# A minibinder interface on an HTH iclR-type domain

An isoleucine on a short, acidic helix is the landmark of this site, with several leucines and a glutamine of the starting binder gathered around it. It belongs to the target, an HTH iclR-type domain-containing protein, of which the sequence here may be a single domain. The binder is a helical miniprotein of 91 residues. All structures are predictions, and each outcome is computed from them rather than measured.

Target sequence: MNSSVFYRKTISNVLKIFRVLKKAEDEGRGALTVSEIARESGLHKWTVSRTVDIWMSHFVESTVLEELEDIGLKIKLVRLSKPDITEEQILRGLNIRI

Starting binder: MSIKDVLIEYYRNTGNIQVLKQFADDIIDEIRDNADAGRLSADLLRQLLRALAGFVKEVERLKDPEVKEAVREILIYIIREVEEIIRSLLQ

At the outset, the binder's N-terminus pairs with the target backbone at V64 and E66, and helix 1 meets the target loop around R29. Binder helix 2 crosses a surface of mixed charged and nonpolar residues, while helix 3 covers the landmark, target I71. Each trial is made on, and compared with, the best design so far, called the reference.

## The acidic helix and the middle of the site

Trial 1 combines binder replacements V6F, L48R and A51S, and the modelled interface deteriorates sharply. In helix 3, L48 lies against target E67, L68 and I71. R48 adds a salt bridge to target D70 and a hydrogen bond to the E67 backbone, but gives up I71. S51 loses a faint contact with target E67, and F6 in helix 1 rests on target L77. Charge pairing may be a poor exchange for leucine's nonpolar fit, although no replacement can be blamed individually.

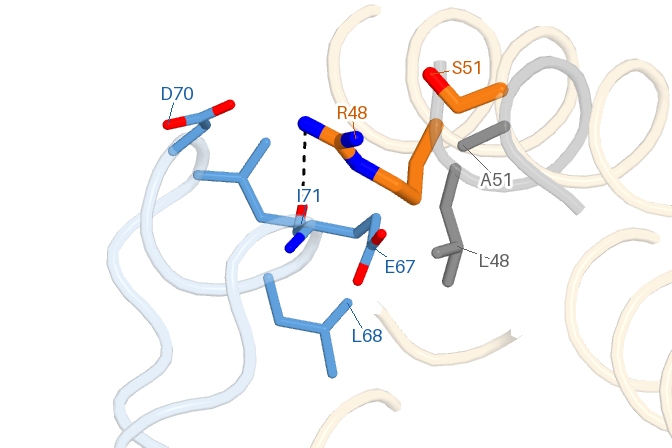
L48R and A51S beside target E67, L68, D70 and I71, with old side chains in gray, new ones in orange and target residues in blue. Throughout, dashed lines are the polar contacts of just the one model drawn; some don't hold up in repeat predictions, and the text doesn't count them.

Trial 2, with S2N, N13Y and F23Q in the binder, is computed to be unfavorable. F23 in helix 2 sits on target T33 and L65, whereas the polar Q23 only grazes target A31. Y13 lacks the hydrogen bond from N13 to the target G28 backbone, and position 2 stays peripheral. Loss of the phenyl ring is a plausible cause, though this trial does not isolate it.

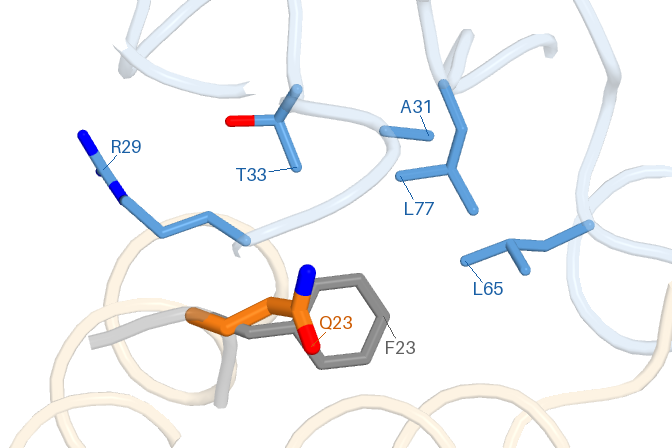
F23Q with target R29, A31, T33, L65 and L77.

## Helix 1 at the target's arginine loop

In trial 3, binder N13G improves the modelled interface. N13, near the end of helix 1, touches target G28 and bonds to its backbone, while glycine merely brushes target E27 and G28. Elsewhere, binder T14 gains contact with target R29, and binder M1 with target L77. Removing the side chain may let the helix settle against the loop in a way that outweighs the lost bond. N13G is carried forward in the new reference.

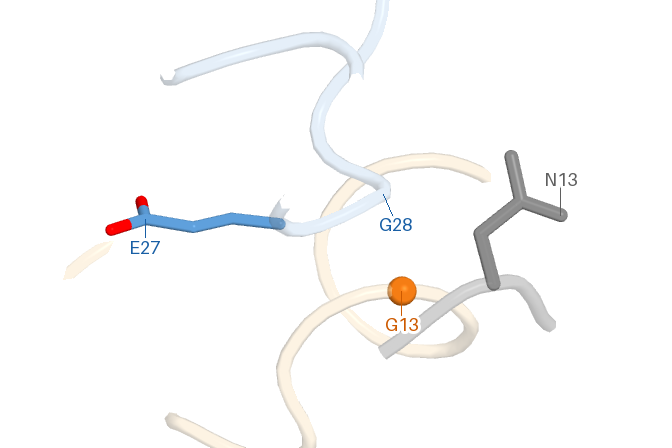
N13G next to target E27 and G28.

Trial 4 makes binder Y10W, and the modelled interface deteriorates. The helix 1 tyrosine leans on target R29 and hydrogen-bonds to the backbone of target A31. Tryptophan does neither and lies against target L32, while binder I3 loses contact with target L65. The larger ring lacks a hydroxyl and probably cannot place a donor where tyrosine does.

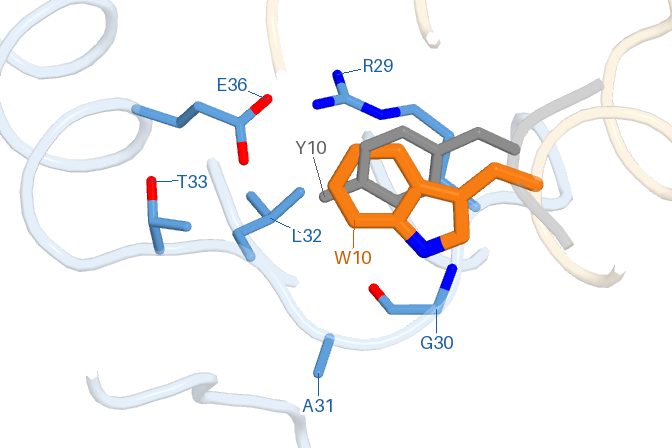
Y10W among target R29, G30, A31, L32, T33 and E36.

## Nonpolar contacts of helices 2 and 3

Binder F23W, in trial 5, is computed to be unfavorable. Tryptophan keeps phenylalanine's contact with target L65 but loses T33. Binder I27 also parts from target L68, and binder L40 from target L73, which suggests that the extra bulk disturbs the seating of helix 2 and the loop after it.

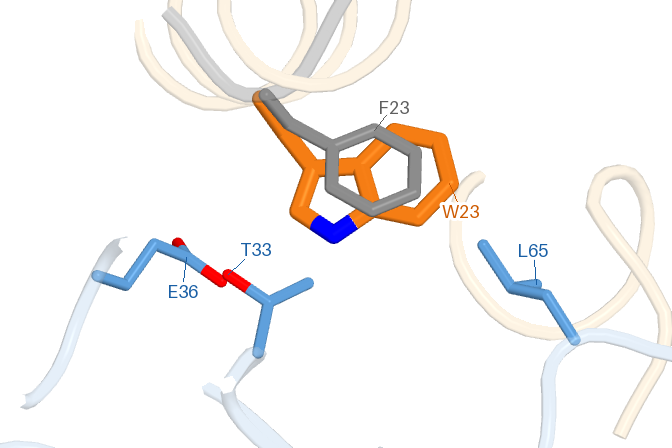
F23W with target T33, E36 and L65.

Trial 6 tests binder F23S, and the modelled interface deteriorates. Serine forms a hydrogen bond to target E36 but leaves both T33 and L65, and binder I27 again loses target L68. With a larger ring and a small polar group both falling short, this spot appears to suit the particular size and shape of phenylalanine.

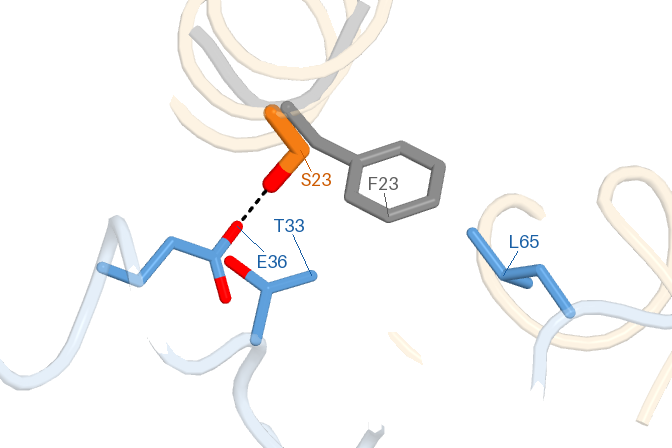
F23S with target T33, E36 and L65.

With binder L45F in trial 7, the computed result is unfavorable. L45 in helix 3 only skims target I71. Phenylalanine makes no consistent target contact, and binder L40 loses its own hold on I71. The effect may be indirect, with the ring altering how the binder packs internally beside this patch.

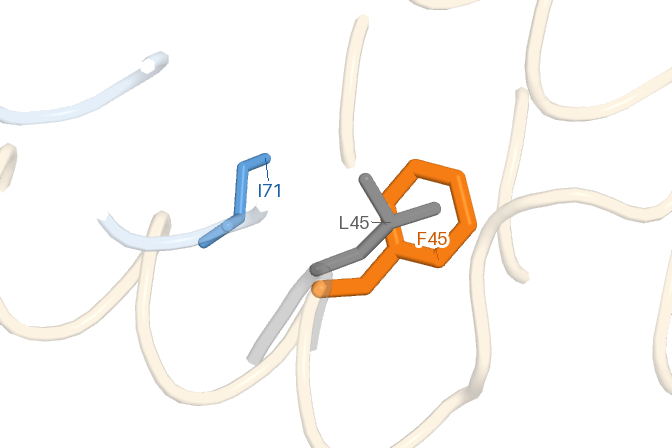
L45F near target I71.

## The arginine loop and the polar surface beside it

Trial 8, binder T14V, leaves the modelled interface essentially unchanged. At the end of helix 1, both residues rest against target R29. They share a branched shape, so the threonine hydroxyl seems to contribute little. The reference keeps T14.

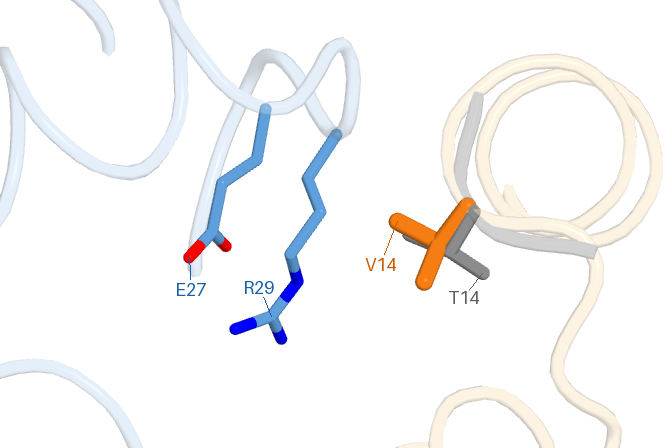
T14V beside target E27 and R29.

Trial 9 brings together binder Y10W, I31F and N34H, and is computed to be strongly unfavorable. W10 spreads over target R29 through L32 and reaches E36, but lacks the hydrogen bond to A31. In helix 2, F31 keeps target L68 and adds L73, which H34 touches as N34 does. Meanwhile binder M1 loses target T63 and its backbone pairing with V64, and binder I27 loses target L68. The larger side chains may gain local contact at the expense of the overall fit, though their shares cannot be separated.

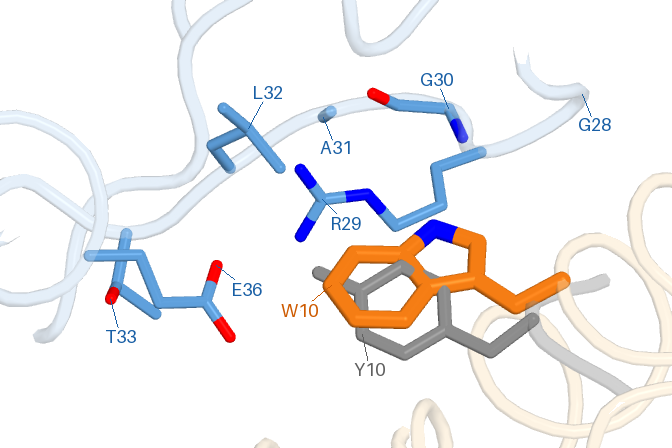
Y10W against the target stretch from G28 to T33, together with E36.

In trial 10, the modelled interface deteriorates with binder T14E. Glutamate still touches target R29 but forms no salt bridge with it, and it comes close to the negatively charged target E27. Binder Y10 gains a hydrogen bond to target E36, and binder I3 moves from target L65 to E67. Since neutral valine is tolerated here, charge repulsion is a likely explanation.

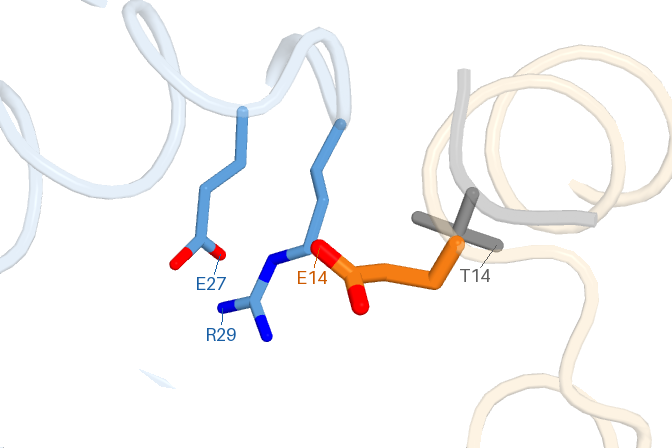
T14E beside target E27 and R29.

Trial 11 introduces binder Y10E, D26S and Q47M, and the modelled interface deteriorates greatly. In the reference, Y10 holds the target loop, D26 in helix 2 forms a salt bridge with target R39, and Q47 in helix 3 lies on target I71. None of the new residues maintains a target contact. The binder shifts position, and its M1 loses target T63, V64 and L77. Removing several separate points of attachment at once probably accounts for the size of the decline.

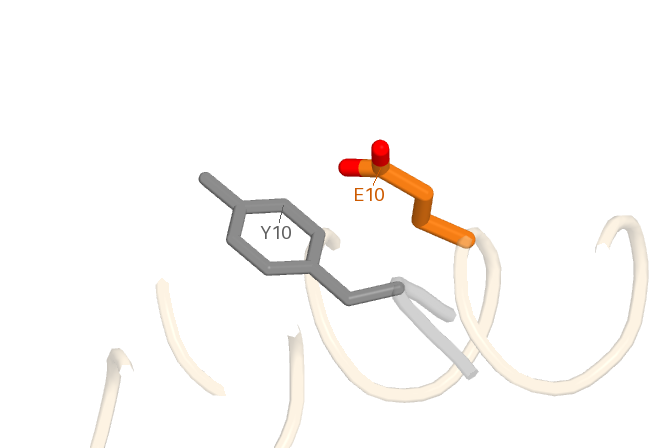
Y10E with the old binder overlaid on the new pose and no target residue near enough to draw.

## Along helix 2 and its flanks

Trial 12 introduces binder E9V, I27V and E66A, and the modelled interface improves. In helix 1, E9 has a salt bridge with target R79, whereas V9 rests on target R29, whose long side chain offers nonpolar surface as well as charge. In helix 2, the smaller V27 touches target I75 in place of L65 and L68. Binder position 66, in helix 4, has no stable target contact before or after.

Binder Y10 also gains packing and a hydrogen bond with target E36, while binder L40 loses target L73. A small reseating of the first two helices could explain the gain, but no single replacement can take the credit. All three are carried forward, joining N13G in the reference.

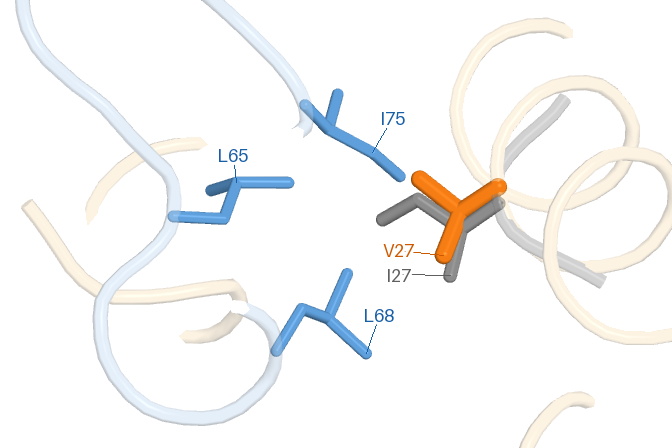
I27V with target L65, L68 and I75.

Binder L44Q, in trial 13, is computed to be neutral. Glutamine preserves this helix 3 position's contact with target I71 and adds a hydrogen bond to its backbone. The bond may only repay the cost of taking an amide out of water. L44 stays in the reference.

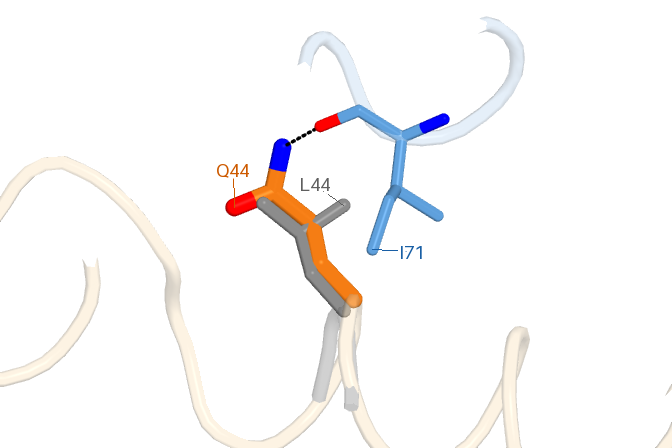
L44Q against target I71.

For trial 14, binder Y10T, F23H and D26N are together computed to be highly unfavorable. The short T10 hardly reaches target R29 and loses tyrosine's hydrogen bonds to target A31 and E36. H23 bonds to the target backbone at R29 and A31 but leaves T33 and L65. N26 exchanges the salt bridge with target R39 for a hydrogen bond to E36. The new polar contacts apparently cannot make up for the combined loss of ring packing and charge pairing.

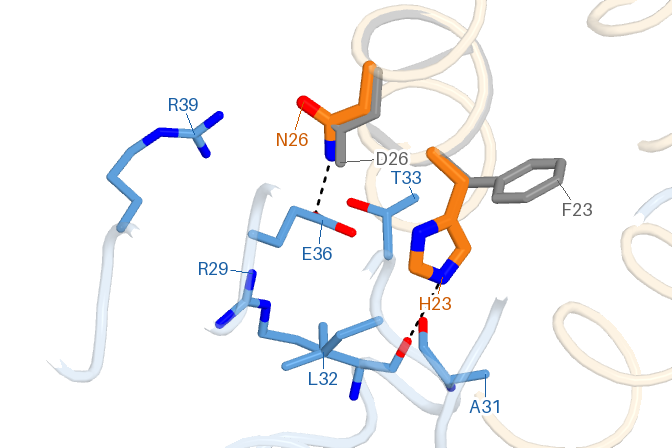
F23H and D26N with target R29, A31, T33, E36 and R39, the old binder overlaid on the new pose.

The modelled interface holds steady in trial 15, with binder I31V. Isoleucine in helix 2 sits against target L68, while the shorter valine only brushes L68 and L73. Close contact here therefore seems to matter little. The reference retains I31.

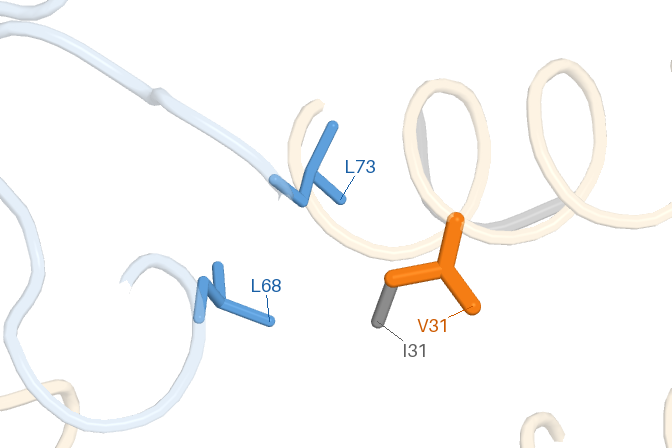
I31V near target L68 and L73.

Trial 16 combines binder F23I, D26M and L40Y, and the modelled interface deteriorates markedly. I23 touches target L77 instead of T33 and L65. M26 lies across target L32, T33 and E36 but has no charge to pair with R39. In the loop after helix 2, Y40 keeps target I71 and adds L73. Binder V9 and Y10 both come away from target R29. As in trial 14, losing F23 and D26 together is a plausible cause, but the individual effects are unresolved.

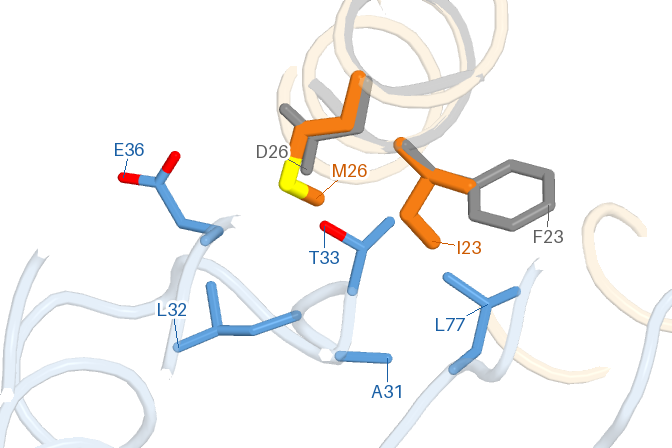
D26M and F23I with target A31, L32, T33, E36 and L77, the old binder overlaid on the new pose.

## Polar residues around the rim

Trial 17 makes binder Y10K, with no appreciable change in the modelled interface. Lysine gives up tyrosine's packing on target R29 and its contacts with E36, but hydrogen-bonds to the target backbone at both R29 and A31. Binder E30 gains a bond to target S35, while binder V9 loses target R29. Tryptophan, glutamate and threonine all lack the A31 bond, so a donor that reaches this backbone may matter more than an aromatic ring. Y10 remains in the reference.

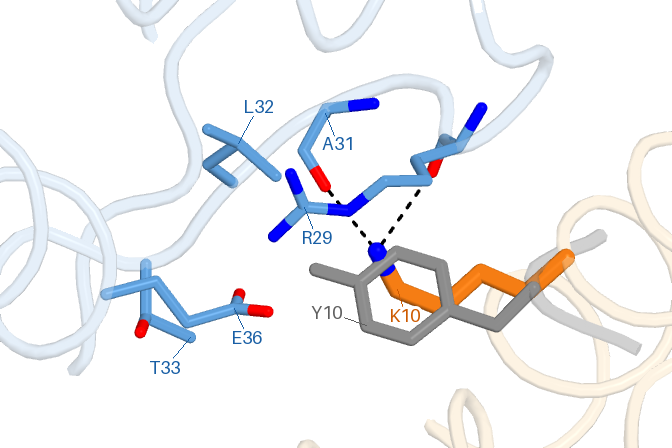
Y10K with target R29, A31, L32, T33 and E36.

In trial 18, binder Q47H is computed to be neither favorable nor unfavorable. Both side chains lie against target I71 from helix 3, and either medium-sized polar residue seems able to cover this edge of the patch. The replacement is not carried forward.

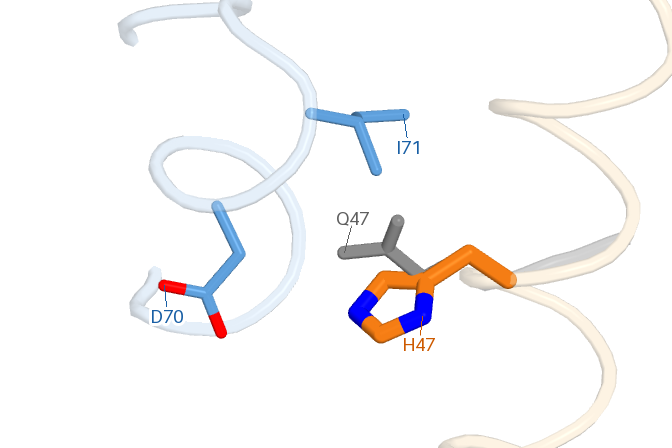
Q47H beside target D70 and I71.

Trial 19, binder S2N, leaves the modelled interface about as it is. In the N-terminal loop, serine and asparagine each make only glancing contact with target L65 and E67. This suggests that the decline in trial 2 comes from its other replacements, although the reference has changed since then. S2 is kept.

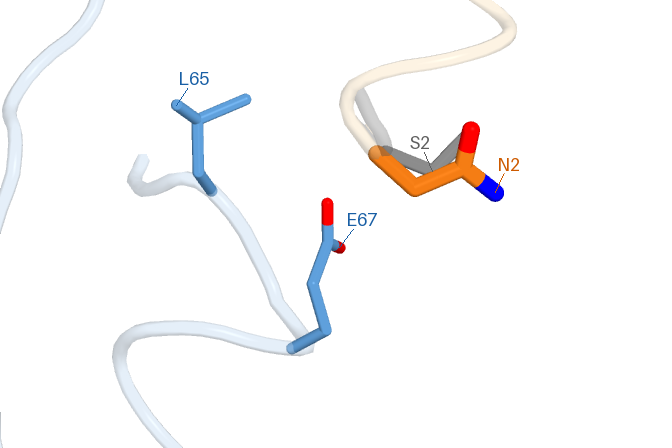
S2N near target L65 and E67.

## The whole interface

The best design overall comes from trial 12 and carries binder E9V, N13G, I27V and E66A. Its modelled interface is far better than that of the starting design and is predicted with confidence.

Final binder: MSIKDVLIVYYRGTGNIQVLKQFADDVIDEIRDNADAGRLSADLLRQLLRALAGFVKEVERLKDPAVKEAVREILIYIIREVEEIIRSLLQ

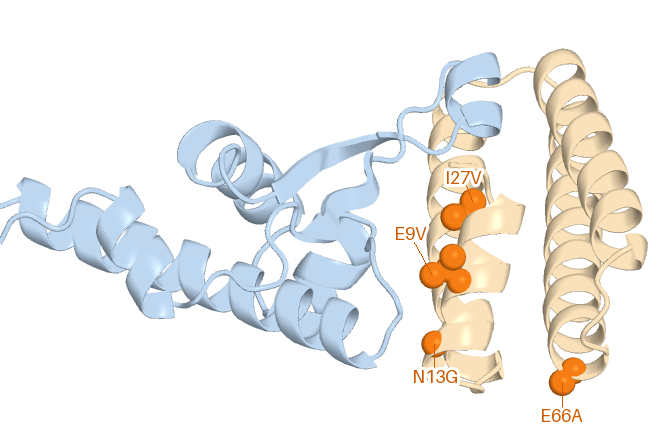
The final complex, with the target in pale blue, the binder in pale orange and side chains that differ from the start as orange spheres.

At the target's R29 loop, the predictions favor a long hydrogen-bond donor at binder position 10, tyrosine or lysine, that reaches the target A31 backbone. Nearby they favor glycine at binder position 13 and a small, neutral, branched residue at 14. In the middle of the site they favor phenylalanine at binder position 23, spanning target T33 and L65. Binder D26 opposite target R39, and valines at binder positions 9 and 27, are supported only by combined replacements.

The best model also covers target I71 with binder L40, L44, Q47 and L48, with glutamine tolerated at 44 and histidine at 47. It keeps backbone hydrogen bonds from binder M1 and I3 to target E66 and E67, and a salt bridge from binder E30 to target K45, though no trial tests these directly.

The predictions argue against tryptophan at binder positions 10 and 23, serine at 23, phenylalanine at 45 and a negative charge at 14 beside target E27. More generally, they favor preserving the nonpolar fit on target T33, L65 and I71 over trading it for an extra hydrogen bond or salt bridge.